# Antibody Recognition of a Helix-Turn-Helix Protein

The target is a helix-turn-helix DNA binding domain protein from unclassified Zierdtviridae.

Target sequence: MTAPIQRPGLQTWKNAPRKPHRVMSLNVCVEPSSEGWAAYLTAYPSLDPIHVRSLDHVARAVRKHAADHTGRPIESYRIRKITVTIPRQES

Starting antibody Fv, numbered sequentially along each chain: VH: EVQLQQSGAELVRPGALVKLSCKASGFTFTLYNIHWVKQRPEQGLEWIGRILLNDRDTIYDPKFQGKASITADTSSNTAYLQLSSLTSEDTAVYYCARSRVARGRGGMDYWGQGTSVTVSS VL: DIQMTQSPASLSVSVGETVTITCRASENIYNDLAWYQQKQGKSPQLLVYAADNLADGVPSRFSGSGSGTQYSLKINSLQSEDFGNYYCQHFNGGGSYTFGGGTKLEIK

Backbone model:
Amino acid sequence: MTAPIQRPGLQTWKNAPRKPHRVMSLNVCVEPSSEGWAAYLTAYPSLDPIHVRSLDHVARAVRKHAADHTGRPIESYRIRKITVTIPRQES
Amino acid sequence: EVQLQQSGAELVRPGALVKLSCKASGFTFTLYNIHWVKQRPEQGLEWIGRILLNDRDTIYDPKFQGKASITADTSSNTAYLQLSSLTSEDTAVYYCARSRVARGRGGMDYWGQGTSVTVSS
Amino acid sequence: DIQMTQSPASLSVSVGETVTITCRASENIYNDLAWYQQKQGKSPQLLVYAADNLADGVPSRFSGSGSGTQYSLKINSLQSEDFGNYYCQHFNGGGSYTFGGGTKLEIK
């Protein structure tokens, strides 16, 4: 895989072209809730979970949730994986 | 009580391999990430990688890909760090630490005591 | 990847003084920043999570603040037990767990 668009070592890009749009991969943990699923974005631990009725809705819902949080377009996000957890108790 | 008990000090030769352990107790192991962190003598902290214990998903800092391998055994509540092709640059204290996966607050809230690894000829 | 620049590298102060340690991220990290204290010969301990929340058991003389790319840890009325090393960390579950370079806090 080549990623020739981003150049390392330069933070102030005087006369540099705009950096290419980066797609960010999200890991999602879901837990059952009384009305479906609660989805937690591990990338943004301070962000409240989002609730969906069906696992089919998780991917778009969490991408929108991340986009709303960061102000970036929803196209900035893709889902890397969804992990289902069944919490018992935390000791 | 929460505990992360790490294995004892290691004295090893260059080119060797070492496997460190981190045994957890007092919490539900599979609800946490286990992180590994390197600290060379008189130096700062370097994050190596972490394993999500629910499904053993791992992520590494690129500097440690090919050097470090993180695994876990949920039946014994133990995480492992394997370091290969050891050089003097690998002489350090290695910490394990946990972080909550869901409902996380954004930090490594409990750390093991550290394992000293010394690579010498 | 995200760079975390911590300053100062060392600081020599007296008990009772107020100390501020700063951490700059190379891009917006959306308050996903933790602070740790490490005393000589000991494991690090979490002080602050999500930029401005004190971890359980941390004295109220510690406080975190900041947003965007600029974050600070403040210690009011420094106590003798506060000397040691302090680290910031970008804490992002997408794979960015980068530590700052550290600040050594010494008694004058």

Every structure and binding outcome here comes from computation, not from experiment.

## 1. Heavy G106Y

Heavy G106Y is predicted to impair binding. Heavy Gly106, in CDR-H3, only grazes target Pro45, and with tyrosine in its place the antibody cannot be positioned reliably. Aromatic rings often stack well on proline, but this loop may lack the room or may need the flexibility of glycine. The starting design remains the incumbent.

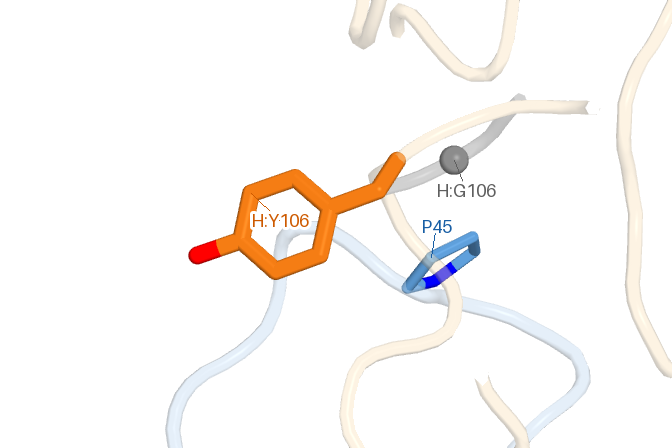
Heavy G106Y is overlaid on the earlier pose near target Pro45, with the old residue gray, the new orange and the target blue. Here and below, any dashes link polar atoms that lie close in one sampled model; the text follows the consensus of the predictions, so the two can differ.

## 2. Heavy T28H and A102M

The calculation disfavors heavy T28H with heavy A102M. In the incumbent, heavy Thr28 brushes target Gln89, while heavy Ala102 rests against target Tyr40. The edited antibody yields no dependable complex. A long, flexible methionine may fit poorly beside the ring, but its effect cannot be separated from that of the histidine.

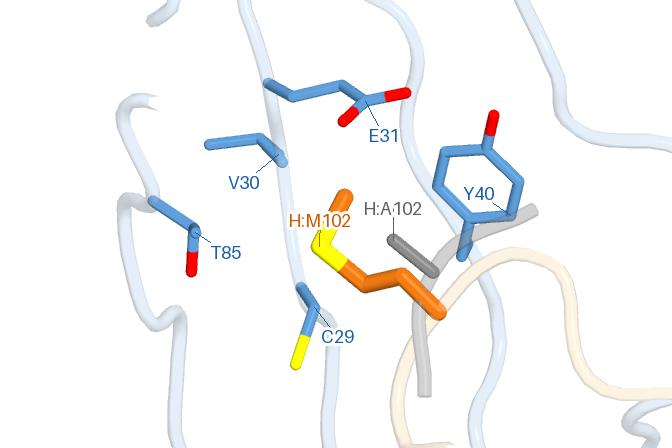
Heavy A102M is shown with target Cys29, Glu31 and Tyr40.

## 3. Heavy Y32P and D55G

Predicted affinity falls with heavy Y32P and heavy D55G. Heavy Tyr32 has only marginal contact with target Glu90, but heavy Asp55, in CDR-H2, forms a salt bridge to target Lys81 and a hydrogen bond to target Thr83. Glycine removes that carboxylate, and proline may distort CDR-H1. Either could explain why the new binding mode is uncertain.

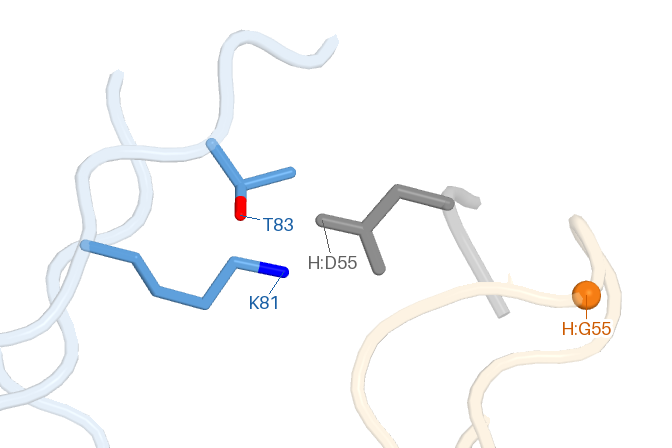
Heavy D55G is overlaid on the earlier pose beside target Lys81 and Thr83.

## 4. Heavy D57Y and G104N

Heavy D57Y with heavy G104N is predicted to be deleterious. Heavy Asp57 of CDR-H2 pairs with target Arg80 and Lys81, and heavy Gly104 of CDR-H3 skims target Pro45. Tyrosine gives up the complementary charge, while asparagine may restrict the loop. Both explanations are tentative, since the new contacts cannot be assigned.

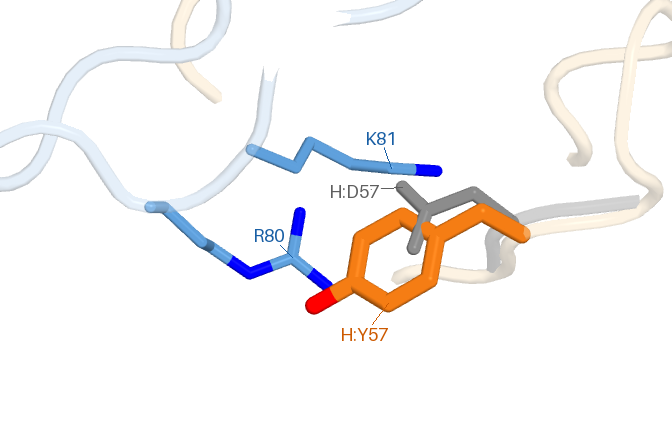
Heavy D57Y is overlaid on the earlier pose beside target Arg80 and Lys81.

## 5. Light Y30N and G93E

Together, light Y30N and light G93E are predicted to be harmful. Light Tyr30, in CDR-L1, lies against target Thr70, and light Gly93, in CDR-L3, shares a backbone-to-backbone hydrogen bond with target Thr42. No trustworthy arrangement emerges after editing. Asparagine offers less packing surface, and a side chain at light position 93 may disturb the backbone pairing.

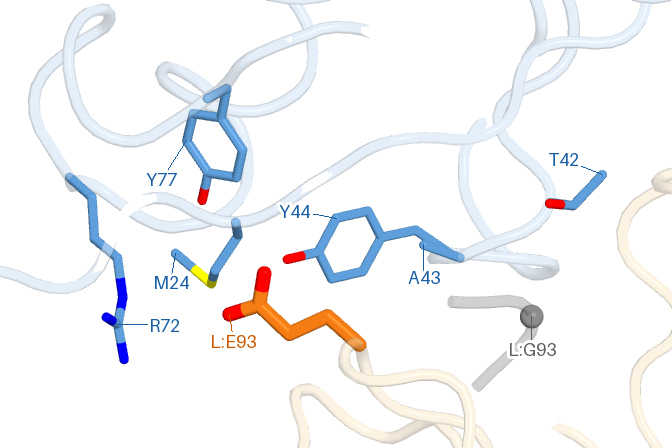
Light G93E is overlaid on the earlier pose near target Thr42, Ala43, Tyr44 and Arg72.

## 6. Heavy N54L and light G93Y

Heavy N54L with light G93Y is disfavored by the calculation. Heavy Asn54 of CDR-H2 sits against target Thr83, and leucine replaces its amide with hydrocarbon. Tyrosine adds a bulky ring where the light-chain backbone meets target Thr42. Crowding there is plausible, but the complex is too poorly defined to implicate either edit.

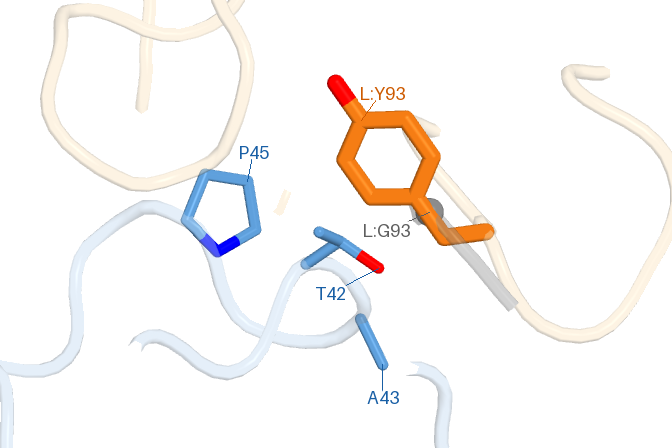
Light G93Y is overlaid on the earlier pose near target Thr42, Ala43 and Pro45.

## 7. Heavy V101I and light N92Y

With heavy V101I and light N92Y, predicted affinity falls. Heavy Val101 contacts target Cys29, while light Asn92 lies against target Ala43 and hydrogen-bonds to its backbone. Both replacements are larger, and neither can be located with confidence. The sites may be too snug, or the lost amide may matter.

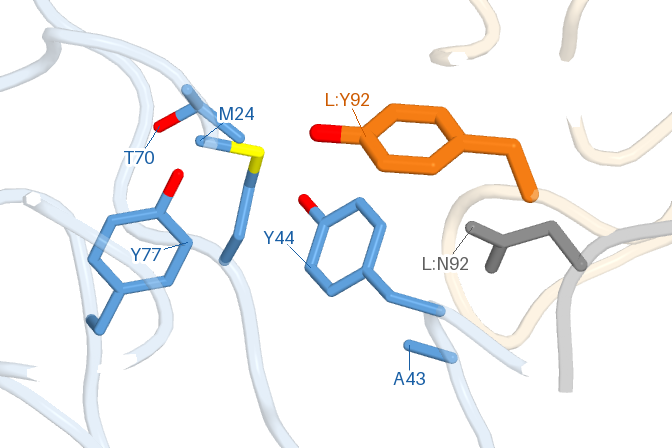
Light N92Y is overlaid on the earlier pose near target Ala43, Tyr44 and Thr70.

## 8. Light D32I

Light D32I is predicted to be deleterious. Light Asp32, in CDR-L1, rests on target Pro45, whereas the isoleucine design has no settled placement. A hydrocarbon might seem the natural partner for proline, but this result suggests that the site prefers the polarity or shape of aspartate.

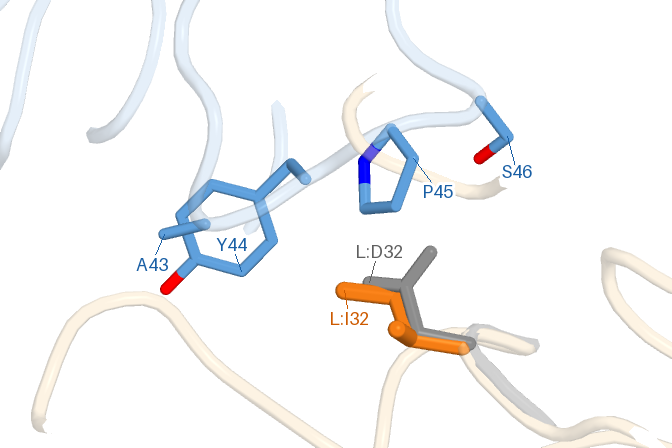
Light D32I is overlaid on the earlier pose near target Tyr44, Pro45 and Ser46.

## 9. Heavy F27L and V101Y

The pair heavy F27L and heavy V101Y is predicted to impair binding. Heavy Phe27 has no persistent target contact, so any effect there is probably indirect. Heavy Val101 meets target Cys29, where tyrosine demands much more space. The new geometry is unresolved. A size limit would fit both this design and design 7, although each includes another edit.

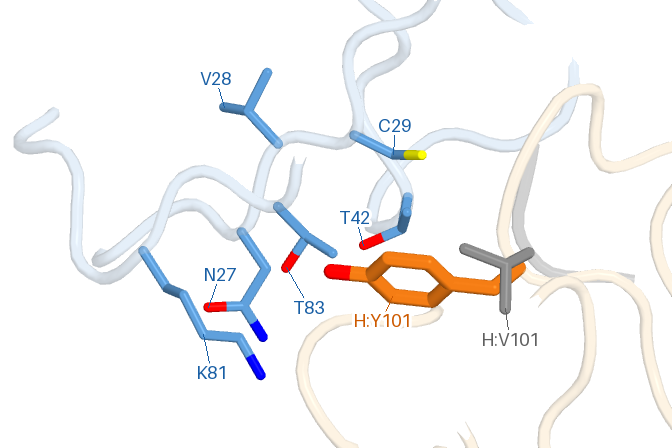
Heavy V101Y is shown with target Asn27, Cys29 and Thr42.

## 10. Light F91T

The calculation disfavors light F91T. Light Phe91 of CDR-L3 lies against target Pro45, a familiar pairing of aromatic and proline rings. Small, polar threonine probably cannot replace that surface, and the antibody finds no convincing orientation. The starting design is still the incumbent.

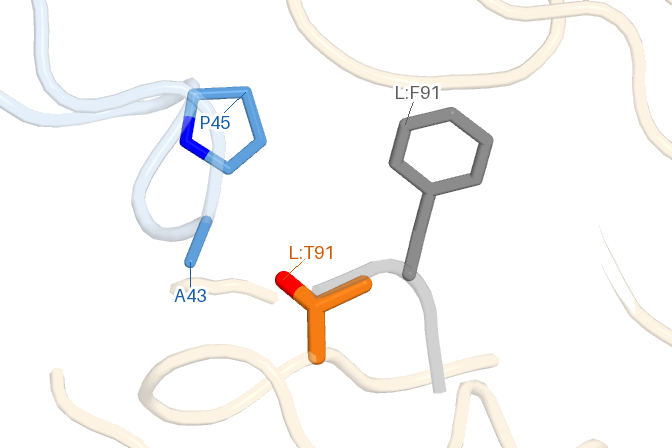
Light F91T is shown with target Ala43 and Pro45.

## 11. Heavy N54A and light G94D

Heavy N54A with light G94D is predicted to improve binding, and this design becomes the incumbent. Light Gly94 of CDR-L3 scarcely reaches target Ala43. Aspartate in its place fits against target Asn27, Thr42 and Ala43, hydrogen-bonding to Asn27, Thr42 and the backbone of Ala43. A short carboxylate suits such a cluster of hydrogen-bond donors.

Heavy Ala54 trades the packing of asparagine against target Thr83 for glancing contact with Thr83 and Thr85. Elsewhere, light Tyr30 and Asp32 gain contact with target Tyr44, and light Asn92 loses its hydrogen bond to the target Ala43 backbone. The new polar network is a plausible source of the gain, but neither edit is tested alone.

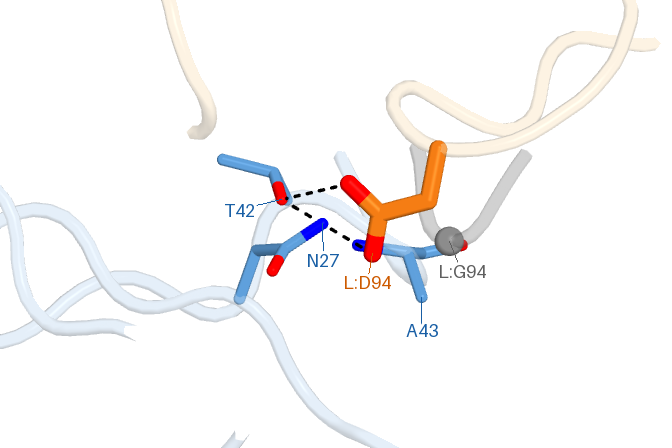
Light G94D is shown with target Asn27, Thr42 and Ala43.

## 12. Heavy R105K

Predicted affinity rises with heavy R105K, which joins the incumbent. Heavy Arg105, in CDR-H3, merely brushes target Pro45, whereas lysine forms a salt bridge with target Asp48. The charge is unchanged, so the benefit probably comes from geometry: the shorter, slimmer side chain appears to place it nearer the carboxylate.

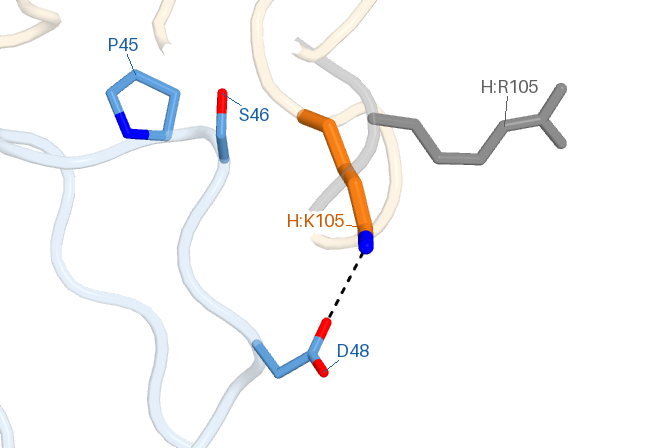
Heavy R105K is shown with target Pro45, Ser46 and Asp48.

## 13. Light N31R and G93R

Light N31R with light G93R is predicted to be very harmful. Both original residues hydrogen-bond through their backbones, light Asn31 to target Ser46 and light Gly93 to target Thr42. The arginine design gives no credible complex. Bulky side chains may disrupt even backbone contacts by keeping a loop from approaching closely.

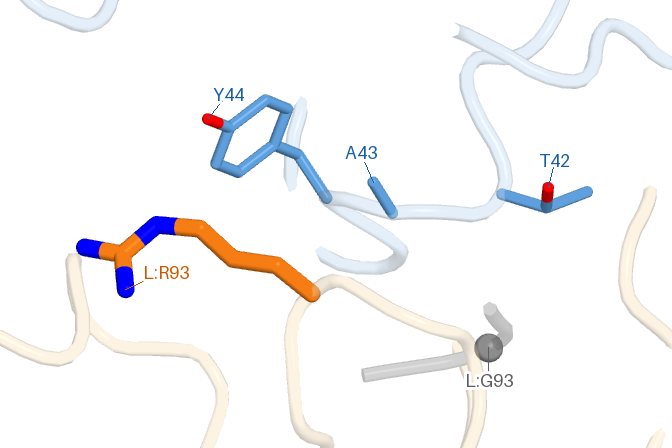
Light G93R is overlaid on the earlier pose near target Thr42, Ala43 and Tyr44.

## 14. Light N92R and G93S

The calculation strongly disfavors light N92R with light G93S. In the incumbent, light Asn92 rests on target Ala43, beside the backbone bond from light Gly93 to target Thr42. The edited loop has no well-defined position on the target. Even serine may be too large here, although the neighboring arginine could equally be responsible.

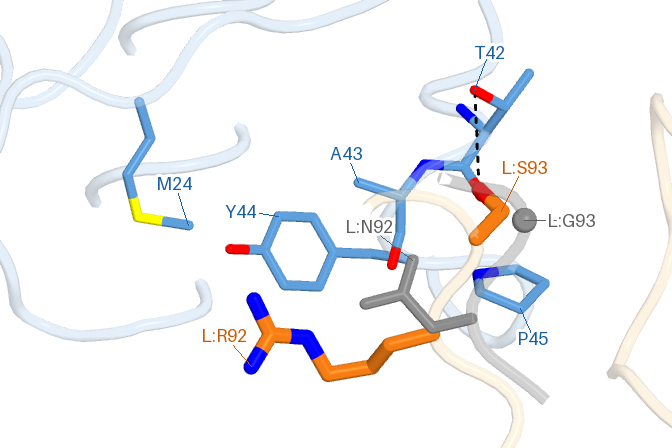
Light N92R and G93S are shown with target Thr42, Ala43 and Tyr44.

## 15. Heavy R103S and light Y30L

Predicted affinity falls sharply with heavy R103S and light Y30L. Heavy Arg103 forms a salt bridge with target Glu31 and lies along target Tyr40. Serine loses the bridge and hardly reaches the ring. Light Leu30 keeps the contacts of tyrosine with target His69 and Thr70, but loses target Tyr44.

Light Asp32 also parts from target Pro45. New hydrogen bonds from the backbones of heavy Ala102 and Lys105, to target Tyr40 and the Pro45 backbone respectively, apparently fail to compensate.

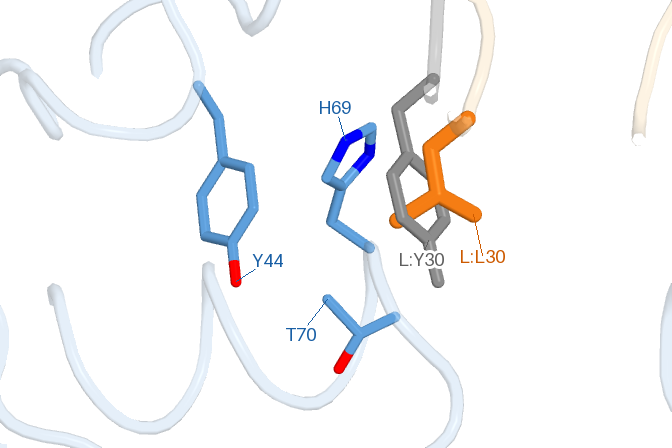
Light Y30L is shown with target Tyr44, His69 and Thr70.

## 16. Heavy L52N and A102I

Heavy L52N with heavy A102I is predicted to be beneficial, and both edits enter the incumbent. Heavy Ala102 contacts target Glu31 and Tyr40, and isoleucine extends this packing to target Cys29. Its branched shape may fit better than the methionine of design 2, though the accompanying edits differ.

Heavy Leu52 of CDR-H2 grazes target Thr83, while asparagine makes no lasting contact. Also lost are the packing of heavy Leu31 against target Pro87, the hydrogen bond from heavy Asp55 to target Thr83, and the salt bridge from heavy Asp57 to target Lys81. Fuller CDR-H3 packing may outweigh these losses, but the outcome belongs to the pair.

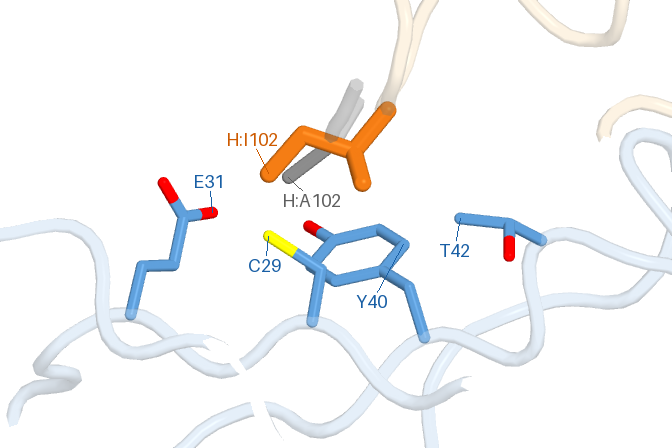
Heavy A102I is shown with target Cys29, Glu31, Tyr40 and Thr42.

## 17. Heavy K105N and light G93K

Combining heavy K105N and light G93K is predicted to impair binding severely. Heavy Lys105 lies against target Ser46 and pairs with target Asp48, a salt bridge that neutral asparagine cannot make. Replacing light Gly93 again threatens the backbone bond to target Thr42. The modelled complex is unreliable, and both edits may contribute.

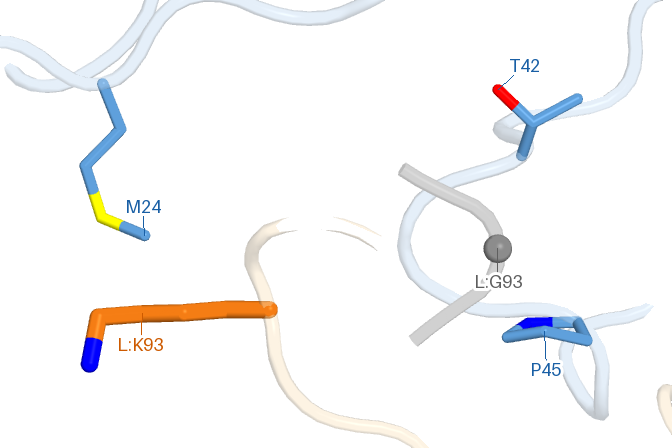
Light G93K is overlaid on the earlier pose near target Met24, Thr42 and Pro45.

## 18. Light Y30N and D32F

Light Y30N with light D32F is predicted to be highly deleterious. Light Asn30 retains target Thr70 but loses the contacts of tyrosine with target Tyr44 and His69. Light Asp32 lies against target Tyr44 and Pro45 and hydrogen-bonds to the side chain and backbone of target Ser46. Phenylalanine meets target Tyr44 and His69 but cannot supply those bonds.

The antibody shifts, separating heavy Lys105 from target Ser46 and Asp48 and breaking the backbone bond from light Asn31 to target Ser46. CDR-L1 thus seems to help position the heavy chain as well.

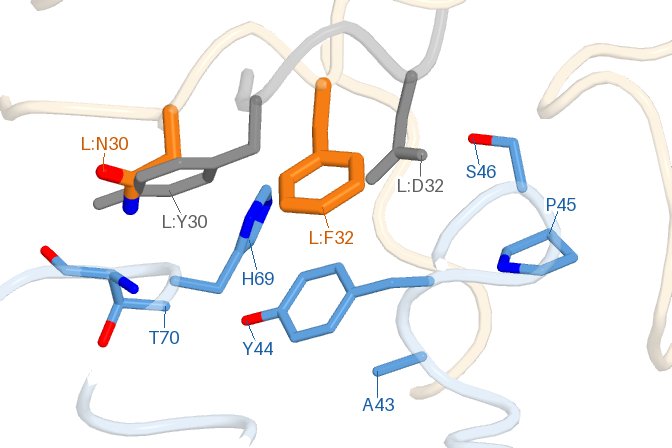
Light Y30N and D32F are shown with target Tyr44, Pro45, Ser46, His69 and Thr70.

## What the target wants from a binder

Design 16 is the best overall, carrying heavy L52N, N54A, A102I and R105K with light G94D. The calculation strongly favors it over the start, and its predicted interface is of moderate confidence.

Final sequence: VH: EVQLQQSGAELVRPGALVKLSCKASGFTFTLYNIHWVKQRPEQGLEWIGRINLADRDTIYDPKFQGKASITADTSSNTAYLQLSSLTSEDTAVYYCARSRVIRGKGGMDYWGQGTSVTVSS VL: DIQMTQSPASLSVSVGETVTITCRASENIYNDLAWYQQKQGKSPQLLVYAADNLADGVPSRFSGSGSGTQYSLKINSLQSEDFGNYYCQHFNGDGSYTFGGGTKLEIK

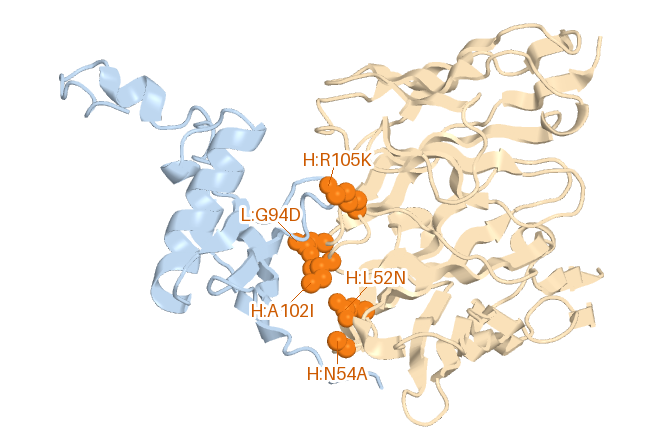
The final complex has the target in pale blue, the antibody in pale orange and the side chains that differ from the start as orange spheres.

The predictions favor a light chain that closely follows target Thr42 through Ser46. Aromatic residues suit light position 30, against target Tyr44, His69 and Thr70, and light position 91, against target Pro45. Aspartates suit light position 32, bonding to target Ser46, and light position 94, bonding to target Asn27, Thr42 and Ala43. Light Gly93 supplies the backbone pairing with target Thr42.

On the heavy chain, the favored design sets a branched hydrophobic residue, Ile102, against target Cys29, Glu31 and Tyr40. Complementary charges complete the interface: heavy Arg103 with target Glu31, heavy Lys105 with target Asp48, and heavy Asp55 with target Lys81. Of the retained edits, only lysine for arginine at heavy position 105 is tested alone.

Single edits argue against tyrosine at heavy position 106, isoleucine at light position 32 and threonine at light position 91. Less directly, because the evidence comes from paired edits, the predictions discourage replacing light Gly93, enlarging light Asn92 or heavy Val101, shrinking light Tyr30, and removing the charges that form the retained salt bridges.